User: An arginine on one of the target's helices meets both chains of my antibody Fv, pairing with a heavy-chain glutamate and lying against light-chain phenylalanines. The target is enhancing lycopene biosynthesis protein 1 from Enterobacteriaceae, or possibly one domain of it.

Target sequence: MNWEIKNMLVCPDSGTAYAVAASPGDLDIIVWYKGSYFLRPGNMLTTSDLGLFVNGRQRDIELISCFPYTNSLWLYFQVRTECPGNNNQLLTNCPCEARCLFPYCPYGVPHNTPCLVT

Starting Fv: VH: QVQLKESGPGLVAPSQSLSITCTVSGFSLAYYNISWIRQPPGKGLEWLGVIYRNGYKEYNSAFLSRLSISKDNSKSQVFLKMNSLQTDDTAIYYCVRHIFNALDVWGAGTTVTVSS VL: DVLMTQTPLSLPVSLGDQASISCRSSQSLDLFPEFTFLEWYLQKPGQSPQLLIYKVSNRASGVPDRFSGSGSGTDFTLKINRVEAEDLGLYYCFQSTLATFTFGGGTKLEIK

Folding the sequences together gives this model.
Amino acid sequence: MNWEIKNMLVCPDSGTAYAVAASPGDLDIIVWYKGSYFLRPGNMLTTSDLGLFVNGRQRDIELISCFPYTNSLWLYFQVRTECPGNNNQLLTNCPCEARCLFPYCPYGVPHNTPCLVT
Amino acid sequence: QVQLKESGPGLVAPSQSLSITCTVSGFSLAYYNISWIRQPPGKGLEWLGVIYRNGYKEYNSAFLSRLSISKDNSKSQVFLKMNSLQTDDTAIYYCVRHIFNALDVWGAGTTVTVSS
Amino acid sequence: DVLMTQTPLSLPVSLGDQASISCRSSQSLDLFPEFTFLEWYLQKPGQSPQLLIYKVSNRASGVPDRFSGSGSGTDFTLKINRVEAEDLGLYYCFQSTLATFTFGGGTKLEIK
Repeated sequence: MNWEIKNMLVCPDSGTAYAVAASPGDLDIIVWYKGSYFLRPGNMLTTSDLGLFVNGRQRDIELISCFPYTNSLWLYFQVRTECPGNNNQLLTNCPCEARCLFPYCPYGVPHNTPCLVT
Repeated sequence: QVQLKESGPGLVAPSQSLSITCTVSGFSLAYYNISWIRQPPGKGLEWLGVIYRNGYKEYNSAFLSRLSISKDNSKSQVFLKMNSLQTDDTAIYYCVRHIFNALDVWGAGTTVTVSS
Repeated sequence: DVLMTQTPLSLPVSLGDQASISCRSSQSLDLFPEFTFLEWYLQKPGQSPQLLIYKVSNRASGVPDRFSGSGSGTDFTLKINRVEAEDLGLYYCFQSTLATFTFGGGTKLEIK
């Protein structure tokens, strides 16, 4: 089964992530997952008995749950997952890295920048 | 240093509109959600609404018909407008920053008195 | 809307006592894992509220370990071991799991 990833969110306070996945002729789903690999728009996700493949390579992705896509459910997750990168406004540093559970930033931003909140 | 400062009219007549400006410093409104909260004299806290970092808004259902929240990221300002004020709208009004949905940093508040 | 019922309304204590404050929601706040946004705030006289506990049980930075939060579903508790004079004031629970976001009615912690 092949899915095109249309959107992504990361949840820094849980260390988990969400993606919108689409397949021709099927309803879109929201995938909730964890692991060391983050699904990005344009990725092709293949599900098989051998594991999860992204663009033909096996990746460390553990599915937690799936939800039927609706605009309102995606908006709920979007506004409550507080990573600046989820809004495409990430700059060269992360303002809240001290509260982020990701050992490496899913958006490639250095964790060494001081958080503005204490 | 993260700060939020409310600036409001102080005294407003009944049936008039309230406008309060929250000026923030030390962080970007593009990255953080901001709530408005009020506290009537001698009473508890009441959540009025939130403006999310992406510009979307949610309001307390009791205020939907008369409350508006907006912001200008380039000016570091968040705006509260409330129409049709009555005497029971007398309160201290706070703007408050969210972090991981918690209300982490509060402004000092501005007192609004609705009286003839 | 989610109604937050906070008890007691007033809690007189002696310094050094344990205090316990209850917050009950009209709906479960455990809608999605990792999205149980239930917080506790302290408002000292003449001050803006300050965050004590977030996501049910996590202490905010600088909050003494005598404060602890617990609960799930509809029932949540703030405990204060060995109450100190600086702990006196108004305590509020708050949920931001579901809009409209709602505060509890408040609990005044005061000396007997």

How should I read the structures and results?

Expert: The structures and binding effects here all come from computation, and none is measured. Numbering runs sequentially along each chain, which makes that arginine target Arg80. Each mutant is compared with the parent, meaning the best design so far.

User: Heavy-chain Glu58, in CDR-H2, forms the salt bridge with target Arg80. Rate E58H as predicted: helps, hurts, or neutral?

Expert: It hurts predicted binding, so Glu58 stays. The histidine makes no stable contact with the target. Being mostly uncharged, it probably cannot replace a carboxylate as the arginine's partner.

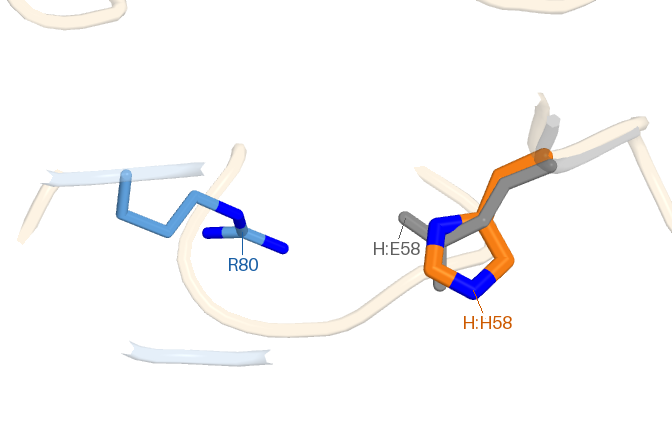
Heavy-chain E58H beside target Arg80, with the old side chain in gray, the new one in orange and the target in blue. Throughout, dashed lines are the polar contacts of just the one model drawn; the discussion ignores those that don't recur across predictions.

User: Heavy-chain Tyr32, in CDR-H1, only grazes target Pro95. How does predicted binding shift, if at all, with Y32V?

Expert: It hardly shifts, and the parent stands. The valine brushes target Glu97, while heavy-chain Ile99 loses its packing with target Arg99, and heavy-chain Asn101 its packing with Arg80. The tyrosine seems too peripheral to matter much.

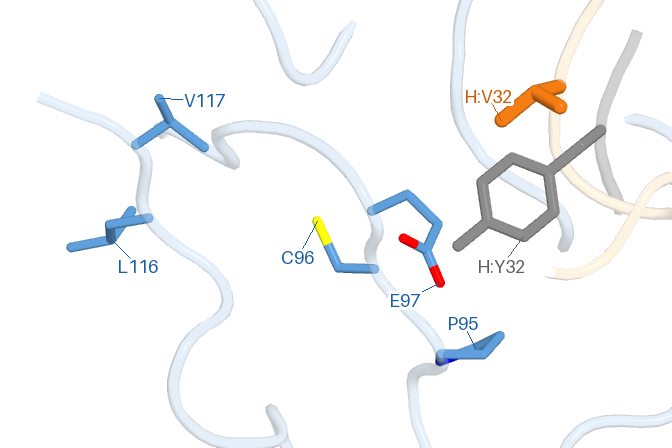
Heavy-chain Y32V with target Pro95, Cys96 and Glu97.

User: Light-chain Phe35, in CDR-L1, nestles against target Tyr18, Phe77 and Arg80. Say whether F35V raises predicted binding.

Expert: It doesn't; it lowers it sharply, and Phe35 is kept. The mutant cannot be placed reliably on the target, so there are no new contacts to read. A short, branched valine probably cannot fill the space between the target's rings and the arginine.

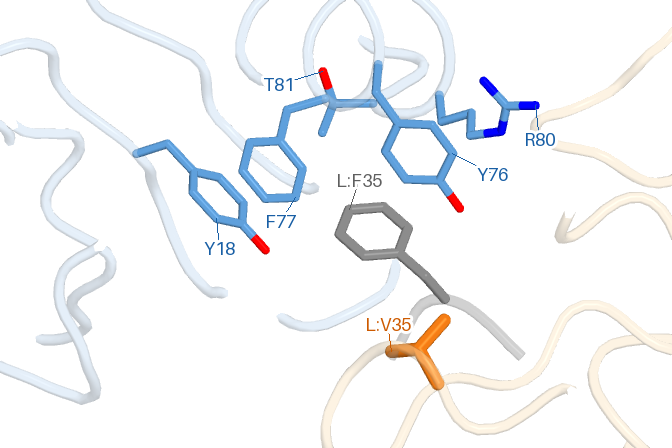
Light-chain F35V laid onto the parent's pose, with target Tyr18, Phe77 and Arg80.

User: Heavy-chain Tyr31, in CDR-H1, lies against target Pro84, Gln89, Leu91 and Pro95. Does the prediction rate Y31R as helpful, harmful or neutral?

Expert: Very harmful, so the parent is unchanged. No dependable binding mode emerges. Prolines and leucine offer a largely nonpolar surface, which likely suits a flat ring much better than a flexible, charged side chain.

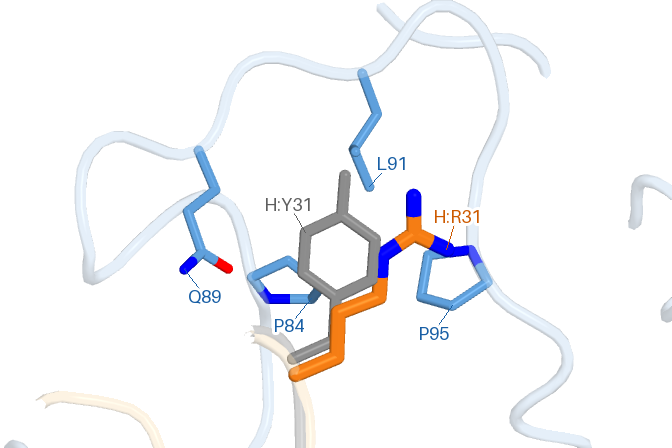
Heavy-chain Y31R with target Pro84, Gln89, Leu91 and Pro95.

User: Light-chain Ser61, in CDR-L2, has no lasting contact with the target. Can you tell me how S61E shifts modelled binding, if at all?

Expert: Modelled binding stays about level, and the substitution is not carried forward. Glutamate finds no partner either, although heavy-chain Phe100 loses touch with target Pro12. A charge added outside the interface apparently has little to act on.

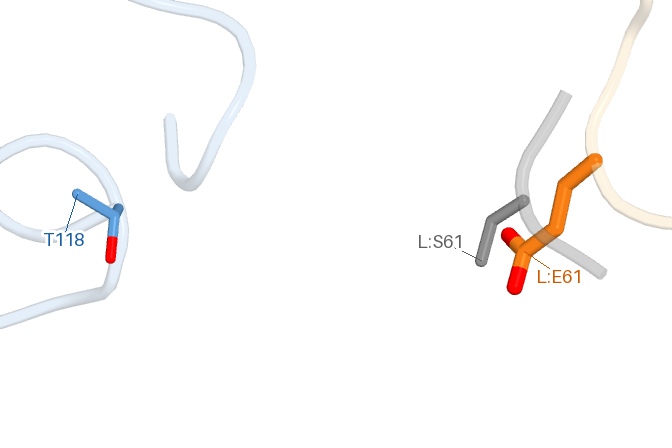
Light-chain S61E with target Thr118.

User: Light-chain Leu98, in CDR-L3, just brushes target Arg80. Say whether L98F is expected to raise binding.

Expert: It isn't; predicted binding is essentially flat, and Leu98 remains. The ring never settles against the target. Light-chain Leu31 gains contact with target Tyr76, while heavy-chain Asn101 stops packing against Arg80. Extra bulk seems to offer little when it does not engage the target.

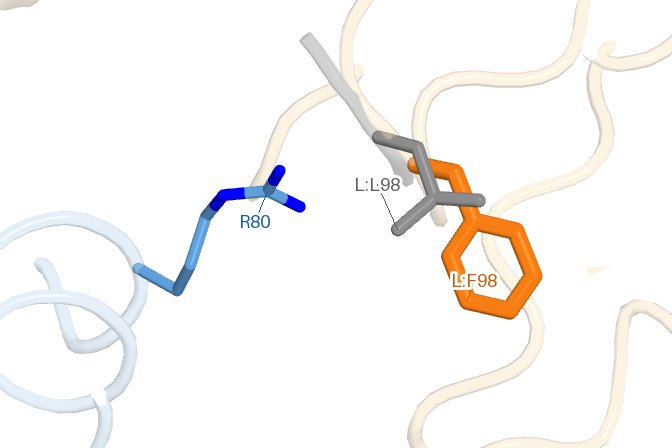
Light-chain L98F with target Arg80.

User: Heavy-chain Tyr56, in CDR-H2, rests on target Leu75. Rate the predicted effect of Y56R: helps, hurts, or neutral?

Expert: It hurts in the prediction, so the tyrosine stays. Arginine only skims target Leu75 and Val79, and heavy-chain Tyr31 loses contact with target Gln89. This hydrophobic face of the helix probably prefers a ring's broad surface to a charged chain.

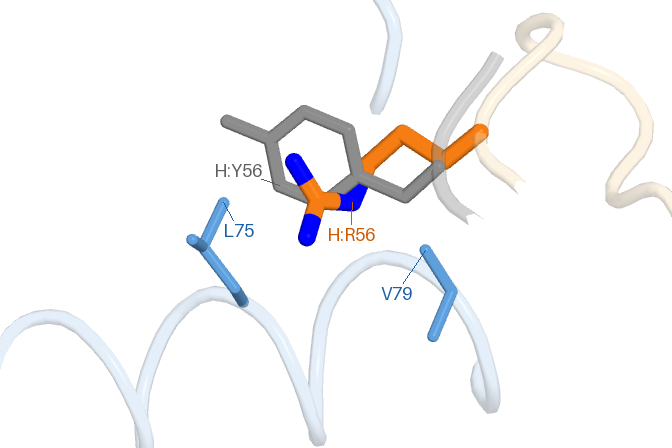
Heavy-chain Y56R with target Leu75 and Val79.

User: Light-chain Pro33, in CDR-L1, sits against target Trp32. Which way does computed binding move with P33Q, if it moves?

Expert: Computed binding drops steeply, and Pro33 is retained. The position of the Fv on the target becomes uncertain. Proline stacks well against tryptophan and also restrains the backbone, so glutamine may give up both the contact and the loop's shape.

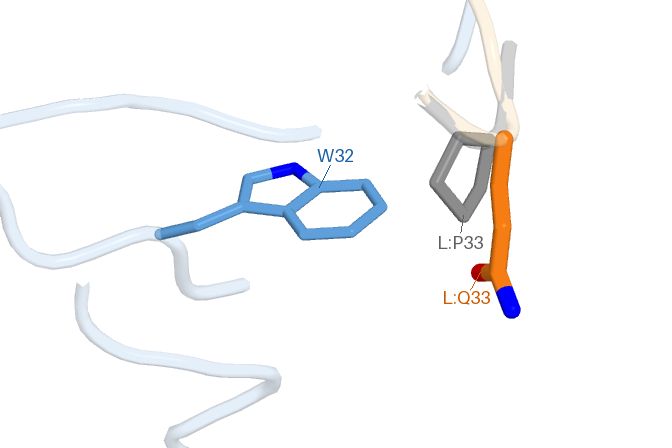
Light-chain P33Q with target Trp32.

User: Back to light-chain Phe35, against target Tyr18, Phe77 and Arg80. Say whether F35L raises predicted binding.

Expert: It doesn't; it lowers it greatly, leaving the parent in place. As with valine, no trustworthy complex is predicted. Leucine is larger than valine and also hydrophobic, so the two results suggest a need for the ring itself, which can meet aromatic neighbours and offer its face to an arginine.

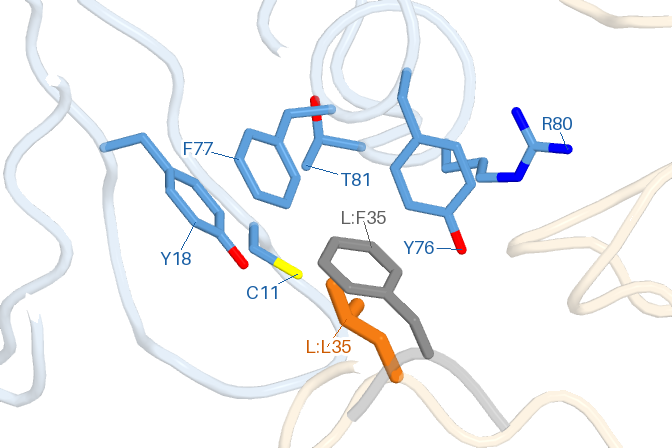
Light-chain F35L with target Tyr18, Phe77 and Arg80.

User: Heavy-chain Arg53, in CDR-H2, hydrogen bonds to the backbone of target Gln78 and Thr81 and leans on Asn87. Does the prediction rate R53M as helpful, harmful or neutral?

Expert: Helpful, and this mutant becomes the parent. Methionine gives up those hydrogen bonds and lies against target Glu82 and Asn87. Next door, heavy-chain Asn54 now touches Asn87 and hydrogen bonds to it. A neutral, flexible side chain may be easier to bury here, and may let the loop settle closer.

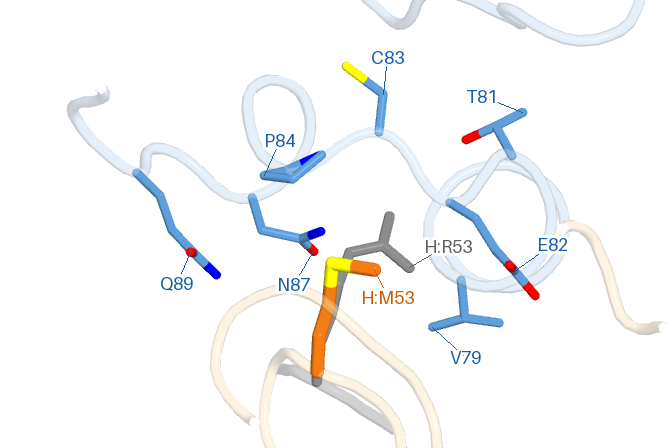
Heavy-chain R53M with target Thr81, Glu82, Pro84 and Asn87.

User: In this parent, the backbone of heavy-chain Ala30, in CDR-H1, hydrogen bonds to target Gln89. How does predicted binding shift, if at all, with A30V?

Expert: It shifts very little, so Ala30 stays. Valine keeps the bond and adds packing against Gln89. Heavy-chain Tyr52 also gains a hydrogen bond to target Arg80, and heavy-chain Tyr56 reaches target Val79. These additions bring no clear gain; perhaps what counts is the backbone bond, which either residue supplies.

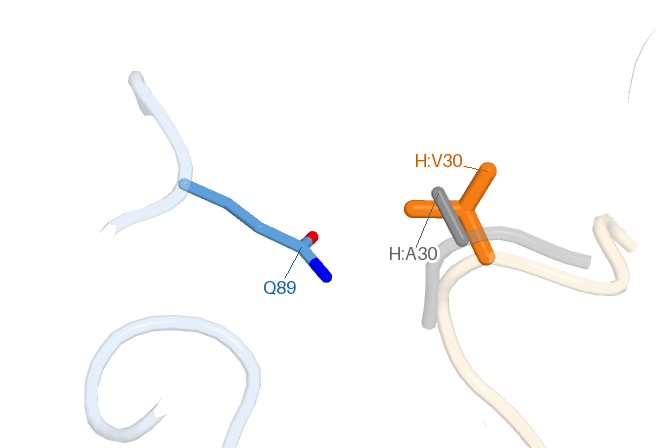
Heavy-chain A30V with target Gln89.

User: Heavy-chain Phe100, in CDR-H3, fits among target Pro12, Asp13, Glu82 and Arg99, and its backbone hydrogen bonds to Glu82. Say whether F100G is expected to raise binding.

Expert: It isn't; predicted binding falls a long way, and the substitution is dropped. The mutant has no reliable placement. Removing the side chain probably leaves a gap, and glycine may also loosen the loop that presents the backbone bond.

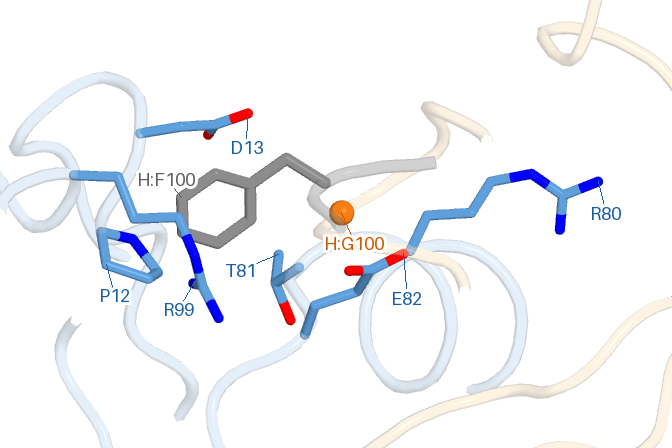
Heavy-chain F100G laid onto the parent's pose, with target Pro12, Asp13, Glu82 and Arg99.

User: Light-chain Phe37, in CDR-L1, makes only glancing contact with target Asp13 and Arg80 in the current parent. Rate F37L as predicted: helps, hurts, or neutral?

Expert: It helps predicted binding, and joins heavy-chain R53M in the parent. Leucine just grazes Arg80, while heavy-chain Asn33 gains packing against target Glu82. The contacts do not really explain the gain, though a smaller side chain may give neighbouring loops room to adjust.

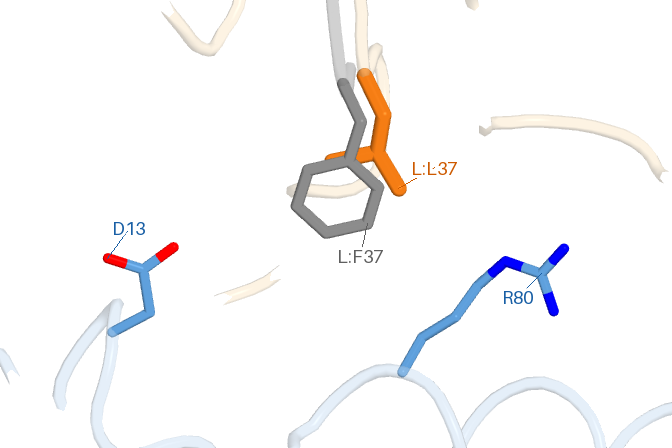
Light-chain F37L with target Asp13 and Arg80.

User: Heavy-chain Phe100 now touches target Ala98 as well as Pro12, Asp13, Glu82 and Arg99. Can you tell me how F100H shifts modelled binding, if at all?

Expert: Modelled binding shifts upward, so F100H enters the parent. Histidine hydrogen bonds to Asp13, lies against Asp13 and Arg99, and keeps the backbone bond to Glu82. Light-chain Glu34 gains a hydrogen bond to target Ser14. Meanwhile heavy-chain Asn33 lets go of Glu82, and heavy-chain Asn101 no longer packs against Arg80. Taken with the glycine result, this suggests the spot needs filling, and that a polar ring suits its charged surroundings better than a nonpolar one.

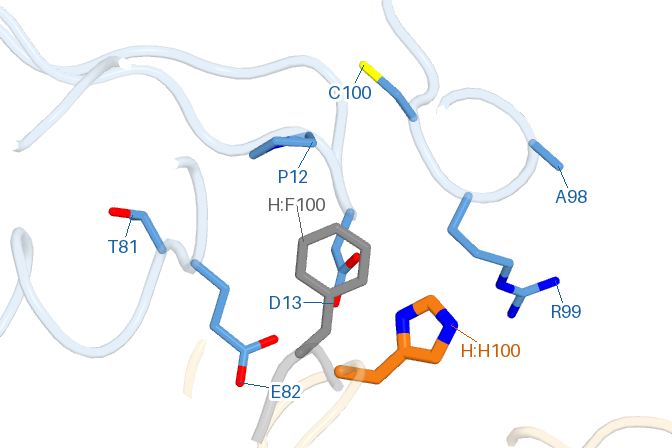
Heavy-chain F100H with target Asp13, Glu82 and Arg99.

User: Light-chain Phe32, in CDR-L1, contacts target Phe67, Leu73, Tyr76 and Phe77. Say whether F32I raises predicted binding.

Expert: It doesn't; predicted binding is roughly flat, and Phe32 stays. Isoleucine holds on to Tyr76 and Phe77 but misses Phe67 and Leu73. Heavy-chain Asn101 regains its packing with target Arg80, and light-chain Glu34 loses its bond to target Ser14. Hydrophobic contact with the helix seems to suffice here, without a ring.

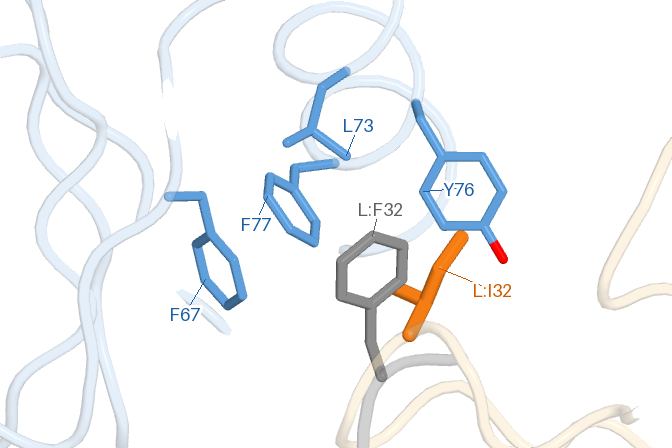
Light-chain F32I with target Phe67, Leu73, Tyr76 and Phe77.

User: Which design comes out best overall?

Expert: The one combining heavy-chain R53M/F100H with light-chain F37L. It is predicted to bind far better than the starting Fv, and its interface is modelled with confidence.

Final Fv: VH: QVQLKESGPGLVAPSQSLSITCTVSGFSLAYYNISWIRQPPGKGLEWLGVIYMNGYKEYNSAFLSRLSISKDNSKSQVFLKMNSLQTDDTAIYYCVRHIHNALDVWGAGTTVTVSS VL: DVLMTQTPLSLPVSLGDQASISCRSSQSLDLFPEFTLLEWYLQKPGQSPQLLIYKVSNRASGVPDRFSGSGSGTDFTLKINRVEAEDLGLYYCFQSTLATFTFGGGTKLEIK

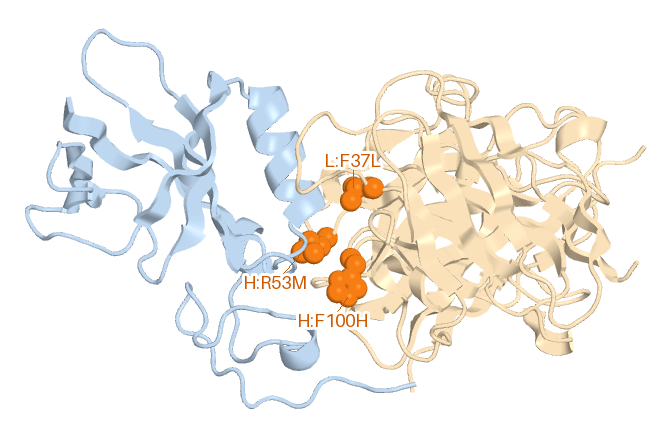
The whole final complex, with the target in pale blue, the Fv in pale orange and the side chains that differ from the start as orange spheres.

User: What does this target want from a binder?

Expert: The predictions favor surrounding target Arg80 with an acidic partner, heavy-chain Glu58, and an aromatic ring, light-chain Phe35, which also meets target Tyr76 and Phe77. On the nonpolar patches they favor rings: light-chain Pro33 against target Trp32, heavy-chain Tyr31 against target Pro84, Leu91 and Pro95, and heavy-chain Tyr56 against target Leu75.

Between target Asp13 and Arg99, they favor a ring that can hydrogen bond, as heavy-chain His100 does. Methionine is preferred to arginine at heavy-chain 53, and leucine to phenylalanine at light-chain 37. Light-chain 32 accepts either phenylalanine or isoleucine, and the substitutions tried at heavy-chain 30 and 32 and light-chain 61 and 98 make little difference.

The changes predicted to weaken binding, and so the ones to avoid, are an aliphatic side chain at light-chain 35, glutamine at light-chain 33, arginine at heavy-chain 31 or 56, glycine at heavy-chain 100, and loss of the acidic partner for target Arg80.